# Changing a minibinder against a Caulobacter PadR family regulator

The target is a PadR family transcriptional regulator from Caulobacter.

Target sequence: MASKRKPSAAAQTLLAAFLAGPANWRYGYDLTKETKVGAGTLYPLLDRWARQGLLESEWRAADAPGRPARHAYRLTSAGIVFARTWAISPAVVENLKPSMA

Starting binder: SEKDFLLERAEAEVNEFLEGKFKNPEDIIEFLMDIAAAFKRGDRDKIKALQKLLERVEKKAPDKRSEDFEELKAFLDSLLRKQ

Nothing here was measured: all structures and effects on binding are computed predictions.

## 1. L6I/K23Q/E30L

In the starting design, the first baseline, binder Leu6 in helix 1 rested on target Trp59, and loop residue Lys23 hydrogen-bonded to the target's Gly66 backbone. Glu30, in binder helix 2, lay against target Tyr29 and Arg70, forming a salt bridge with the arginine.

The mutant ranked far lower. Ile6 and Gln23 made no lasting contacts, while Leu30 kept its neighbours but could not pair with a charge. Binder Asp34 took up Arg70, and Glu71 left target Gly38 and Ala39 for Tyr29. Any of the changes could have been responsible.

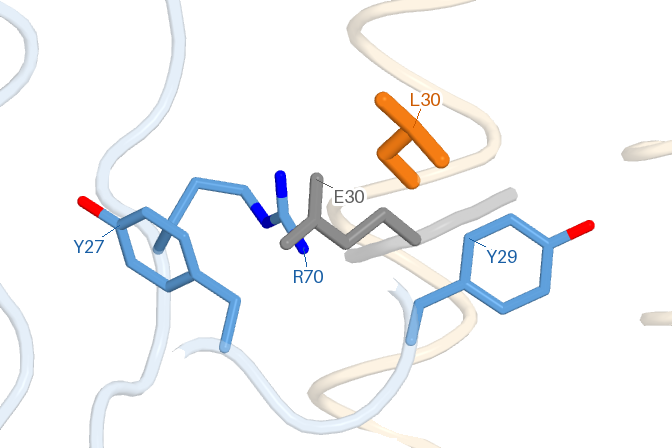
E30L beside target Tyr27, Tyr29 and Arg70, with the old side chain gray, the new one orange and target residues blue. Each close-up shows one of several predicted models, with close polar atoms joined by dashes; only those that persist from model to model count as bonds in the text.

## 2. D27E

Asp27, in binder helix 2, formed a salt bridge with Arg67 in a target loop. Lengthening it by one carbon was expected to reduce affinity. Yet Glu27 kept the bridge and added packing against Arg67, and binder Lys40 paired with target Asp47. The contacts do not explain the loss.

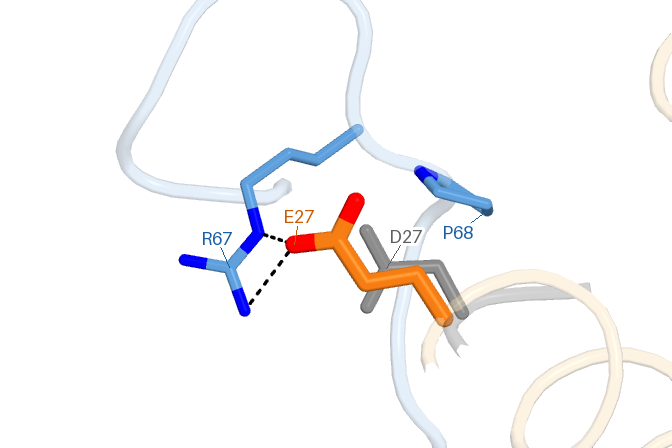
D27E with target Arg67 and Pro68.

## 3. D68M/E71W/F75V

These changes all fell in binder helix 4. Asp68 touched and hydrogen-bonded to target Tyr29 and paired with Lys33. Glu71 lay against target Gly38 and Ala39, hydrogen-bonding to the latter's backbone, while Phe75 covered Ala39, Gly40 and Tyr43.

The modelled interface deteriorated severely, leaving no reliable binding arrangement. Removing the acidic groups and shrinking the aromatic residue probably cost both polar anchoring and surface fit, though the effects cannot be separated.

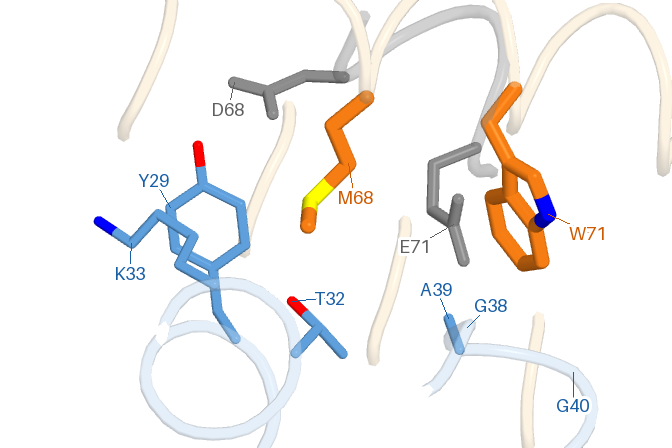
E71W and D68M near target Tyr29, Lys33, Gly38 and Ala39.

## 4. D34Q

Binder Asp34, in helix 2, sat against the target's strand residues Trp59 and His71 and hydrogen-bonded to the His71 backbone. With glutamine there, the mutant was predicted to bind far worse and could not be placed confidently. A backbone partner has little freedom to adjust, so a longer, neutral side chain may have been unable to reproduce the bond.

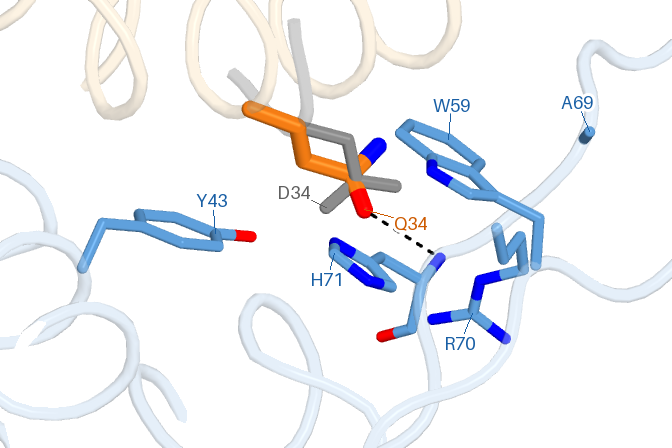
D34Q among target Trp59, Arg70 and His71.

## 5. E71L

Leucine replaced binder Glu71, which met the target's Gly38–Ala39 loop through packing and a backbone hydrogen bond. This change was predicted to be very harmful, and the position of the binder became uncertain. Leucine's side chain cannot hydrogen-bond, which suggests that this exposed stretch of target backbone needs a polar partner.

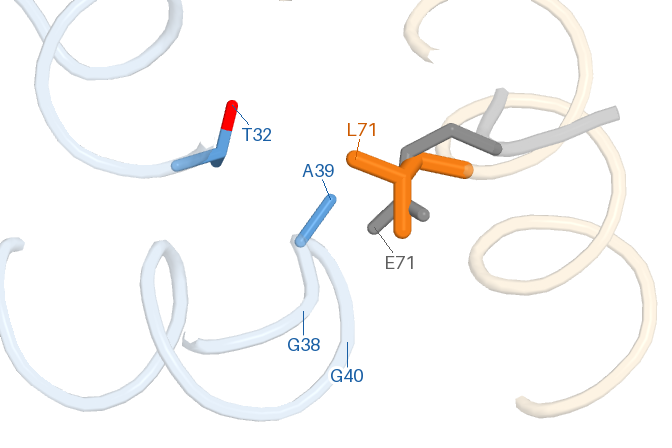
E71L, overlaid on the baseline's pose, near target Thr32, Gly38, Ala39 and Gly40.

## 6. E30H

Histidine took the place of binder Glu30, the neighbour of target Tyr29 and charge partner of Arg70. The mutant ranked far below the baseline. His30 touched only Tyr29. Binder Asp68 also lost its bridge to target Lys33, and Glu71 its bond to Ala39, although Lys40 gained a bridge to target Asp47. Losing the acid opposite Arg70 seems to have unsettled helix 4 as well.

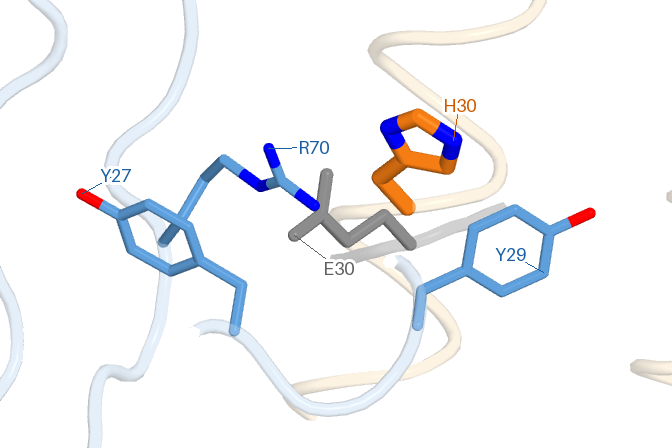
E30H next to target Tyr27, Tyr29 and Arg70.

## 7. E26K/D27N/E71Q

In binder helix 2, Glu26 only grazed target Tyr29, and Asp27 paired with Arg67. Binder Glu71 held the target's Ala39 backbone. Together, the changes were expected to reduce affinity sharply, and no dependable pose emerged. Each made the binder less negative, plausibly a drawback near the target's arginines and Lys33, but this mutant could not show which mattered.

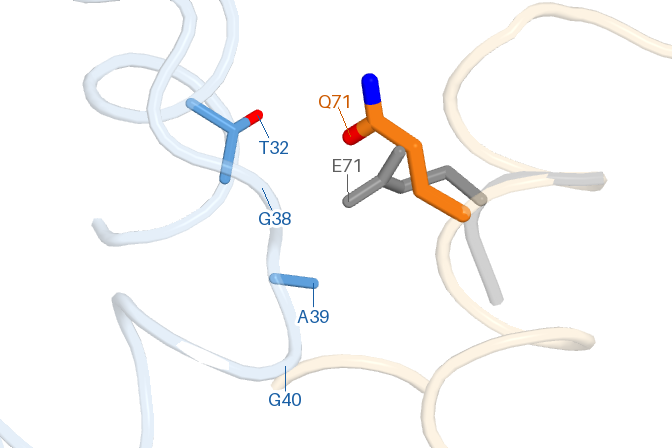
E71Q, superimposed on the baseline's pose, beside target Thr32, Gly38 and Ala39.

## 8. D34H

Binder Asp34, lodged against target Trp59 and bonded to the His71 backbone, became histidine. The modelled interface deteriorated drastically, with no credible placement of the binder. Although histidine can form hydrogen bonds, its ring is bulkier than aspartate and normally uncharged. As with glutamine, the likely problem was fit against the strand.

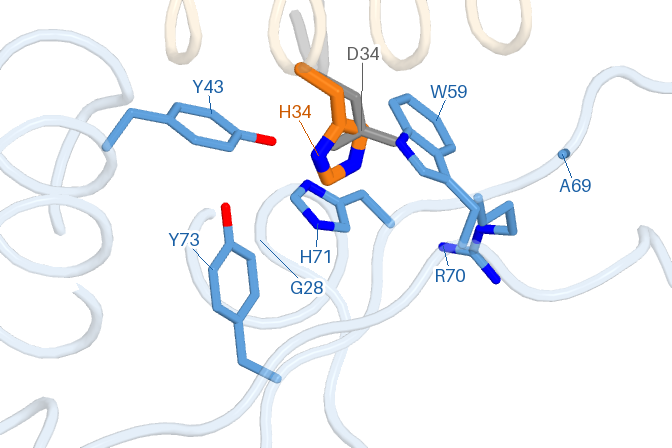
D34H surrounded by target Tyr43, Trp59, Arg70, His71 and Tyr73.

## 9. E13M/E30Q/E71T

Glu13, in binder helix 1, leaned on target Pro68. Binder Glu30 bridged to target Arg70, and Glu71 bonded to the Ala39 backbone. The mutant was predicted to bind much worse, and its contacts could not be read with confidence. Gln30 could not form a salt bridge, and the short, branched Thr71 may have missed the backbone, but neither was tested alone here.

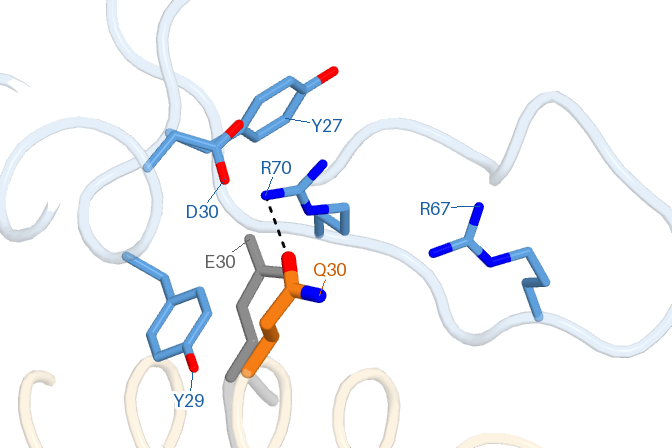
E30Q near target Tyr29, Asp30, Arg67 and Arg70.

## 10. I28A/A37L/D68L

In binder helix 2, Ile28 had no persistent contact with the target, whereas Ala37 sat against target Tyr43. Binder Asp68 engaged target Tyr29 and Lys33. This combination ranked far lower and gave no trustworthy complex. Leu37 may have crowded the tyrosine, Leu68 gave up polar bonding, and Ala28 may have loosened the binder's own fold.

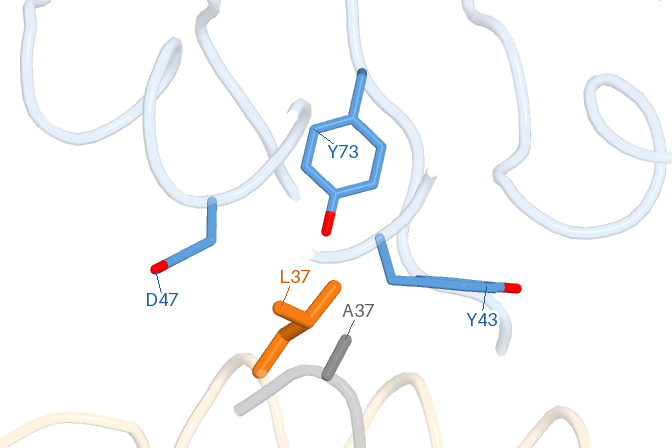
A37L facing target Tyr43, Asp47 and Tyr73.

## 11. E19K/E30Q/M33F

Glu19, in binder helix 1, had no steady partner on the target. In helix 2, Glu30 paired with target Arg70, and Met33 lay on Tyr43.

The changes were predicted to be harmful. Lys19 stayed out of the interface, Phe33 spread over target Tyr29, Ala39 and Tyr43, and Gln30 reached Arg70 through a hydrogen bond in place of the salt bridge. Binder Glu71 paired with target Lys33 but left Gly38. The wider aromatic contact perhaps failed to offset the lost charge pair.

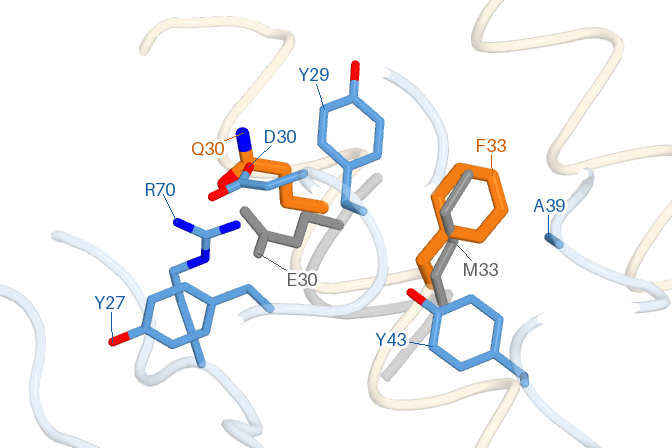
E30Q and M33F with target Tyr29, Ala39, Tyr43 and Arg70.

## 12. E71Q

Binder Glu71, which contacted target Gly38 and Ala39, was now changed to its amide alone. This was predicted to be harmless, ranking about level with the baseline, which was retained. Gln71 kept the Ala39 backbone bond and rested on target Thr32 and Ala39. Set beside leucine, this suggests that hydrogen bonding mattered more than charge here. It also points to E26K, D27N or their combination with this change as the trouble in mutant 7.

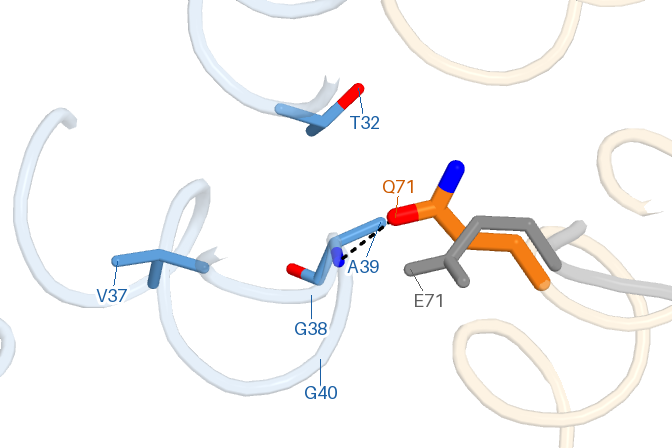
E71Q alongside target Thr32, Gly38, Ala39 and Gly40.

## 13. E13L/K23A/D34S

Binder Glu13 and Lys23 met one target loop, at Pro68 and the Gly66 backbone respectively, while Asp34 bonded to the target's His71 backbone. The mutant was expected to reduce affinity greatly, and the binder found no well-defined position. Alanine and serine may have sacrificed both backbone bonds at once; the role of Leu13 was unclear.

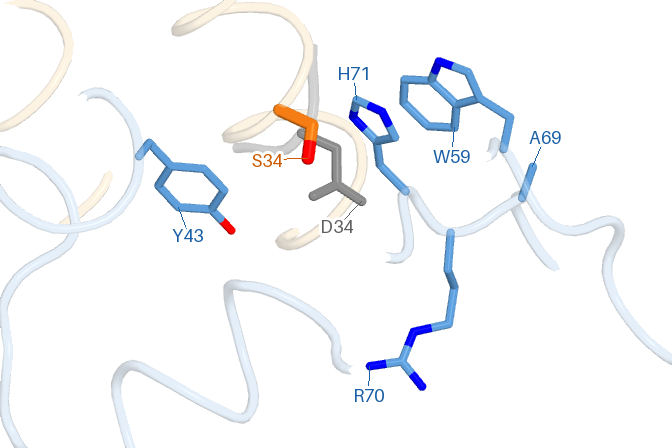
D34S near target Trp59, Arg70 and His71.

## 14. L6F

Leu6, in binder helix 1, rested on target Trp59. Phenylalanine was predicted to be harmless but brought no clear gain, so the baseline kept leucine. Phe6 lay against the same tryptophan. The site apparently accepted either an aliphatic or an aromatic surface, without rewarding the extra size.

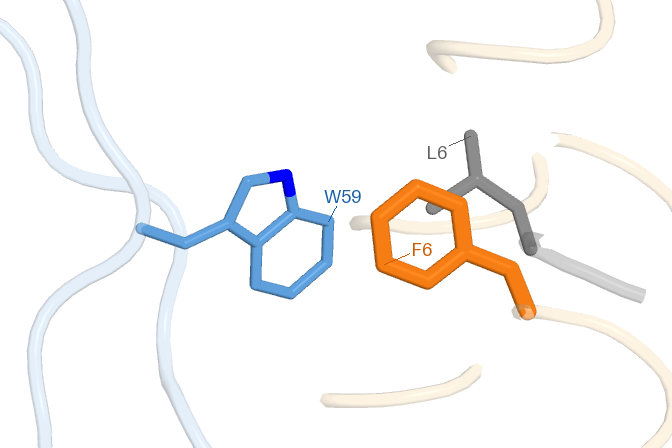
L6F against target Trp59.

## 15. D34S

Serine alone now replaced binder Asp34, the neighbour of target Trp59 and His71. The mutant ranked lower, though less drastically than mutant 13. Ser34 still touched Trp59 but lost His71 and its backbone bond. Packing also lapsed between binder Glu30 and target Arg70, and between binder Glu71 and target Gly38. Serine was probably small enough to fit but too short to anchor the helix.

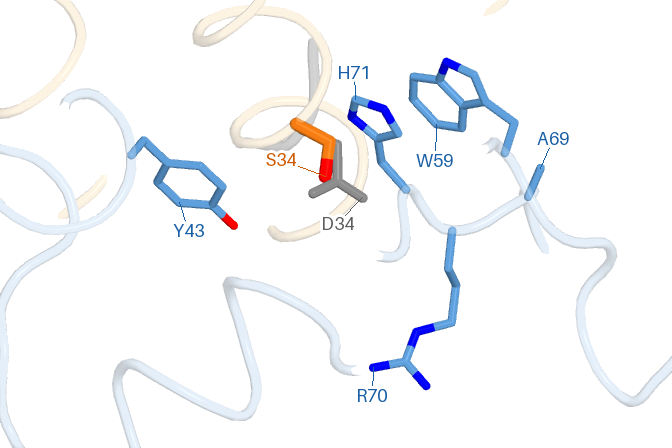
D34S with target Tyr43, Trp59 and His71.

## 16. D34E

Glutamate preserved the charge of binder Asp34 while extending the side chain that bonded to the target's His71 backbone. Predicted binding was far worse, and no convincing pose remained. Charge alone was therefore insufficient. Every larger residue tried here had disrupted the modelled complex, and the smaller serine had lost the bond, suggesting that aspartate's reach was what suited the site.

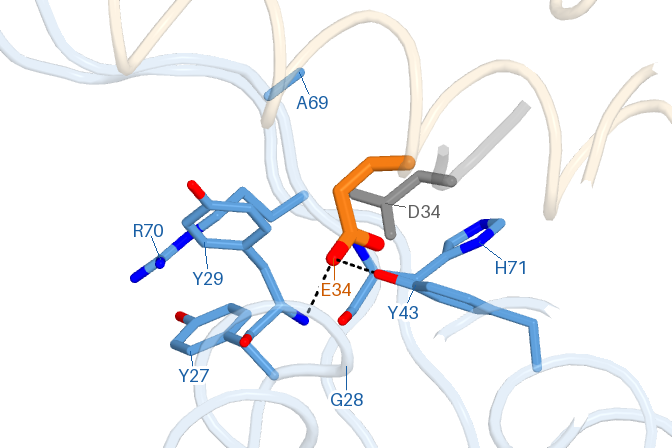
D34E among target Tyr29, Tyr43, Arg70 and His71.

## 17. I35V

Ile35, in binder helix 2, only brushed target Trp59. With valine, the modelled interface improved, and this mutant became the baseline. Val35 was just as marginal a contact, but binder Phe75 gained packing on target Pro44, and Lys40 bridged to target Asp47. Trimming a carbon may have let the helices settle differently. The contacts give no firm explanation, since the same bridge appeared in lower-ranked mutants 2 and 6.

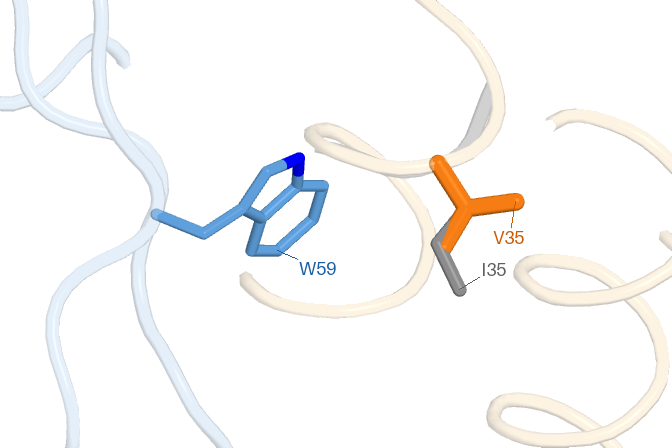
I35V beside target Trp59.

## 18. F22G/K40L/E71D

In the baseline carrying Val35, binder loop residue Phe22 made no stable target contact. Lys40, in another loop, paired with target Asp47 but lay near the like-charged Arg51. Binder Glu71 still bonded to the target's Ala39 backbone.

The mutant was predicted to bind better, and all three changes were kept. Gly22 remained out of contact, Asp71 preserved the backbone bond, and Leu40 settled on target Pro44 and Asp47. Binder Arg41 took over the Asp47 bridge, though it too lay near Arg51. Binder Met33 gained target Tyr29, while Phe75 lost Pro44. Adding hydrophobic contact while retaining a salt bridge may have helped, but no change can be credited individually.

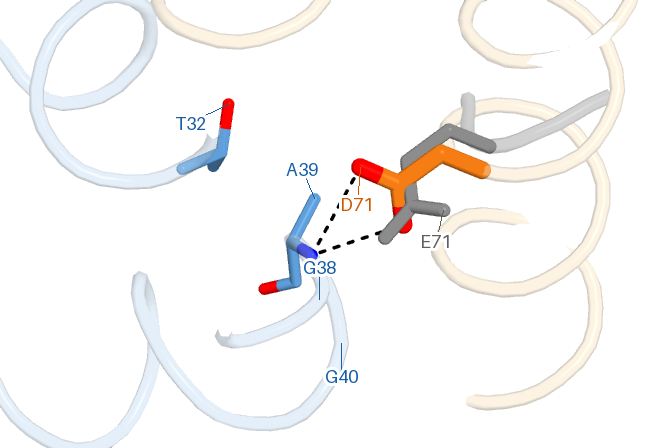
E71D near target Thr32, Gly38, Ala39 and Gly40.

## The resulting design and the target's preferences

The best design carried F22G/I35V/K40L/E71D. It ranked far higher than the starting binder and had a confidently modelled interface.

Final binder: SEKDFLLERAEAEVNEFLEGKGKNPEDIIEFLMDVAAAFLRGDRDKIKALQKLLERVEKKAPDKRSEDFEDLKAFLDSLLRKQ

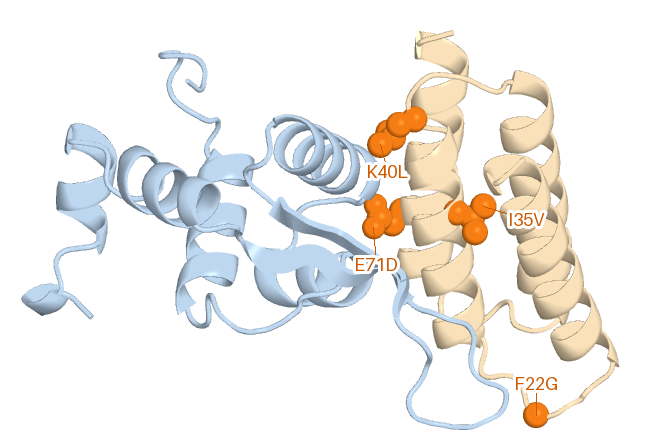
The final complex, with the target pale blue, the binder pale orange and side chains that differ from the start as orange spheres.

The predictions favor an interface carried by binder helices 2 and 4, with precisely sized polar anchors. Position 34 needs aspartate for the target's His71 backbone. Position 30 favors glutamate opposite target Arg70, and position 27 prefers aspartate to glutamate opposite Arg67. Position 71 favors a hydrogen-bonding partner for the target's Ala39 backbone: glutamate and glutamine were comparable, and aspartate served in the best design. Binder Asp68, facing target Tyr29 and Lys33, and binder Lys23, facing Gly66, seem worth keeping, although they were changed only in combinations.

Around these anchors, the models favor hydrophobic cover. Leucine or phenylalanine at binder position 6 suits target Trp59, which the untested binder Phe31 also covers. Binder Met33, Ala37 and Phe75 meet target Tyr43, and valine is preferred to isoleucine at position 35. Binder Leu40 on target Pro44, with Arg41 bridging to Asp47, is supported only as part of the final combination.

The predictions argue against resizing Asp34, removing the acid at position 30, or making position 71 hydrophobic. They also warn against trusting conservative changes or added contacts, since a single extra carbon could lower the predicted affinity.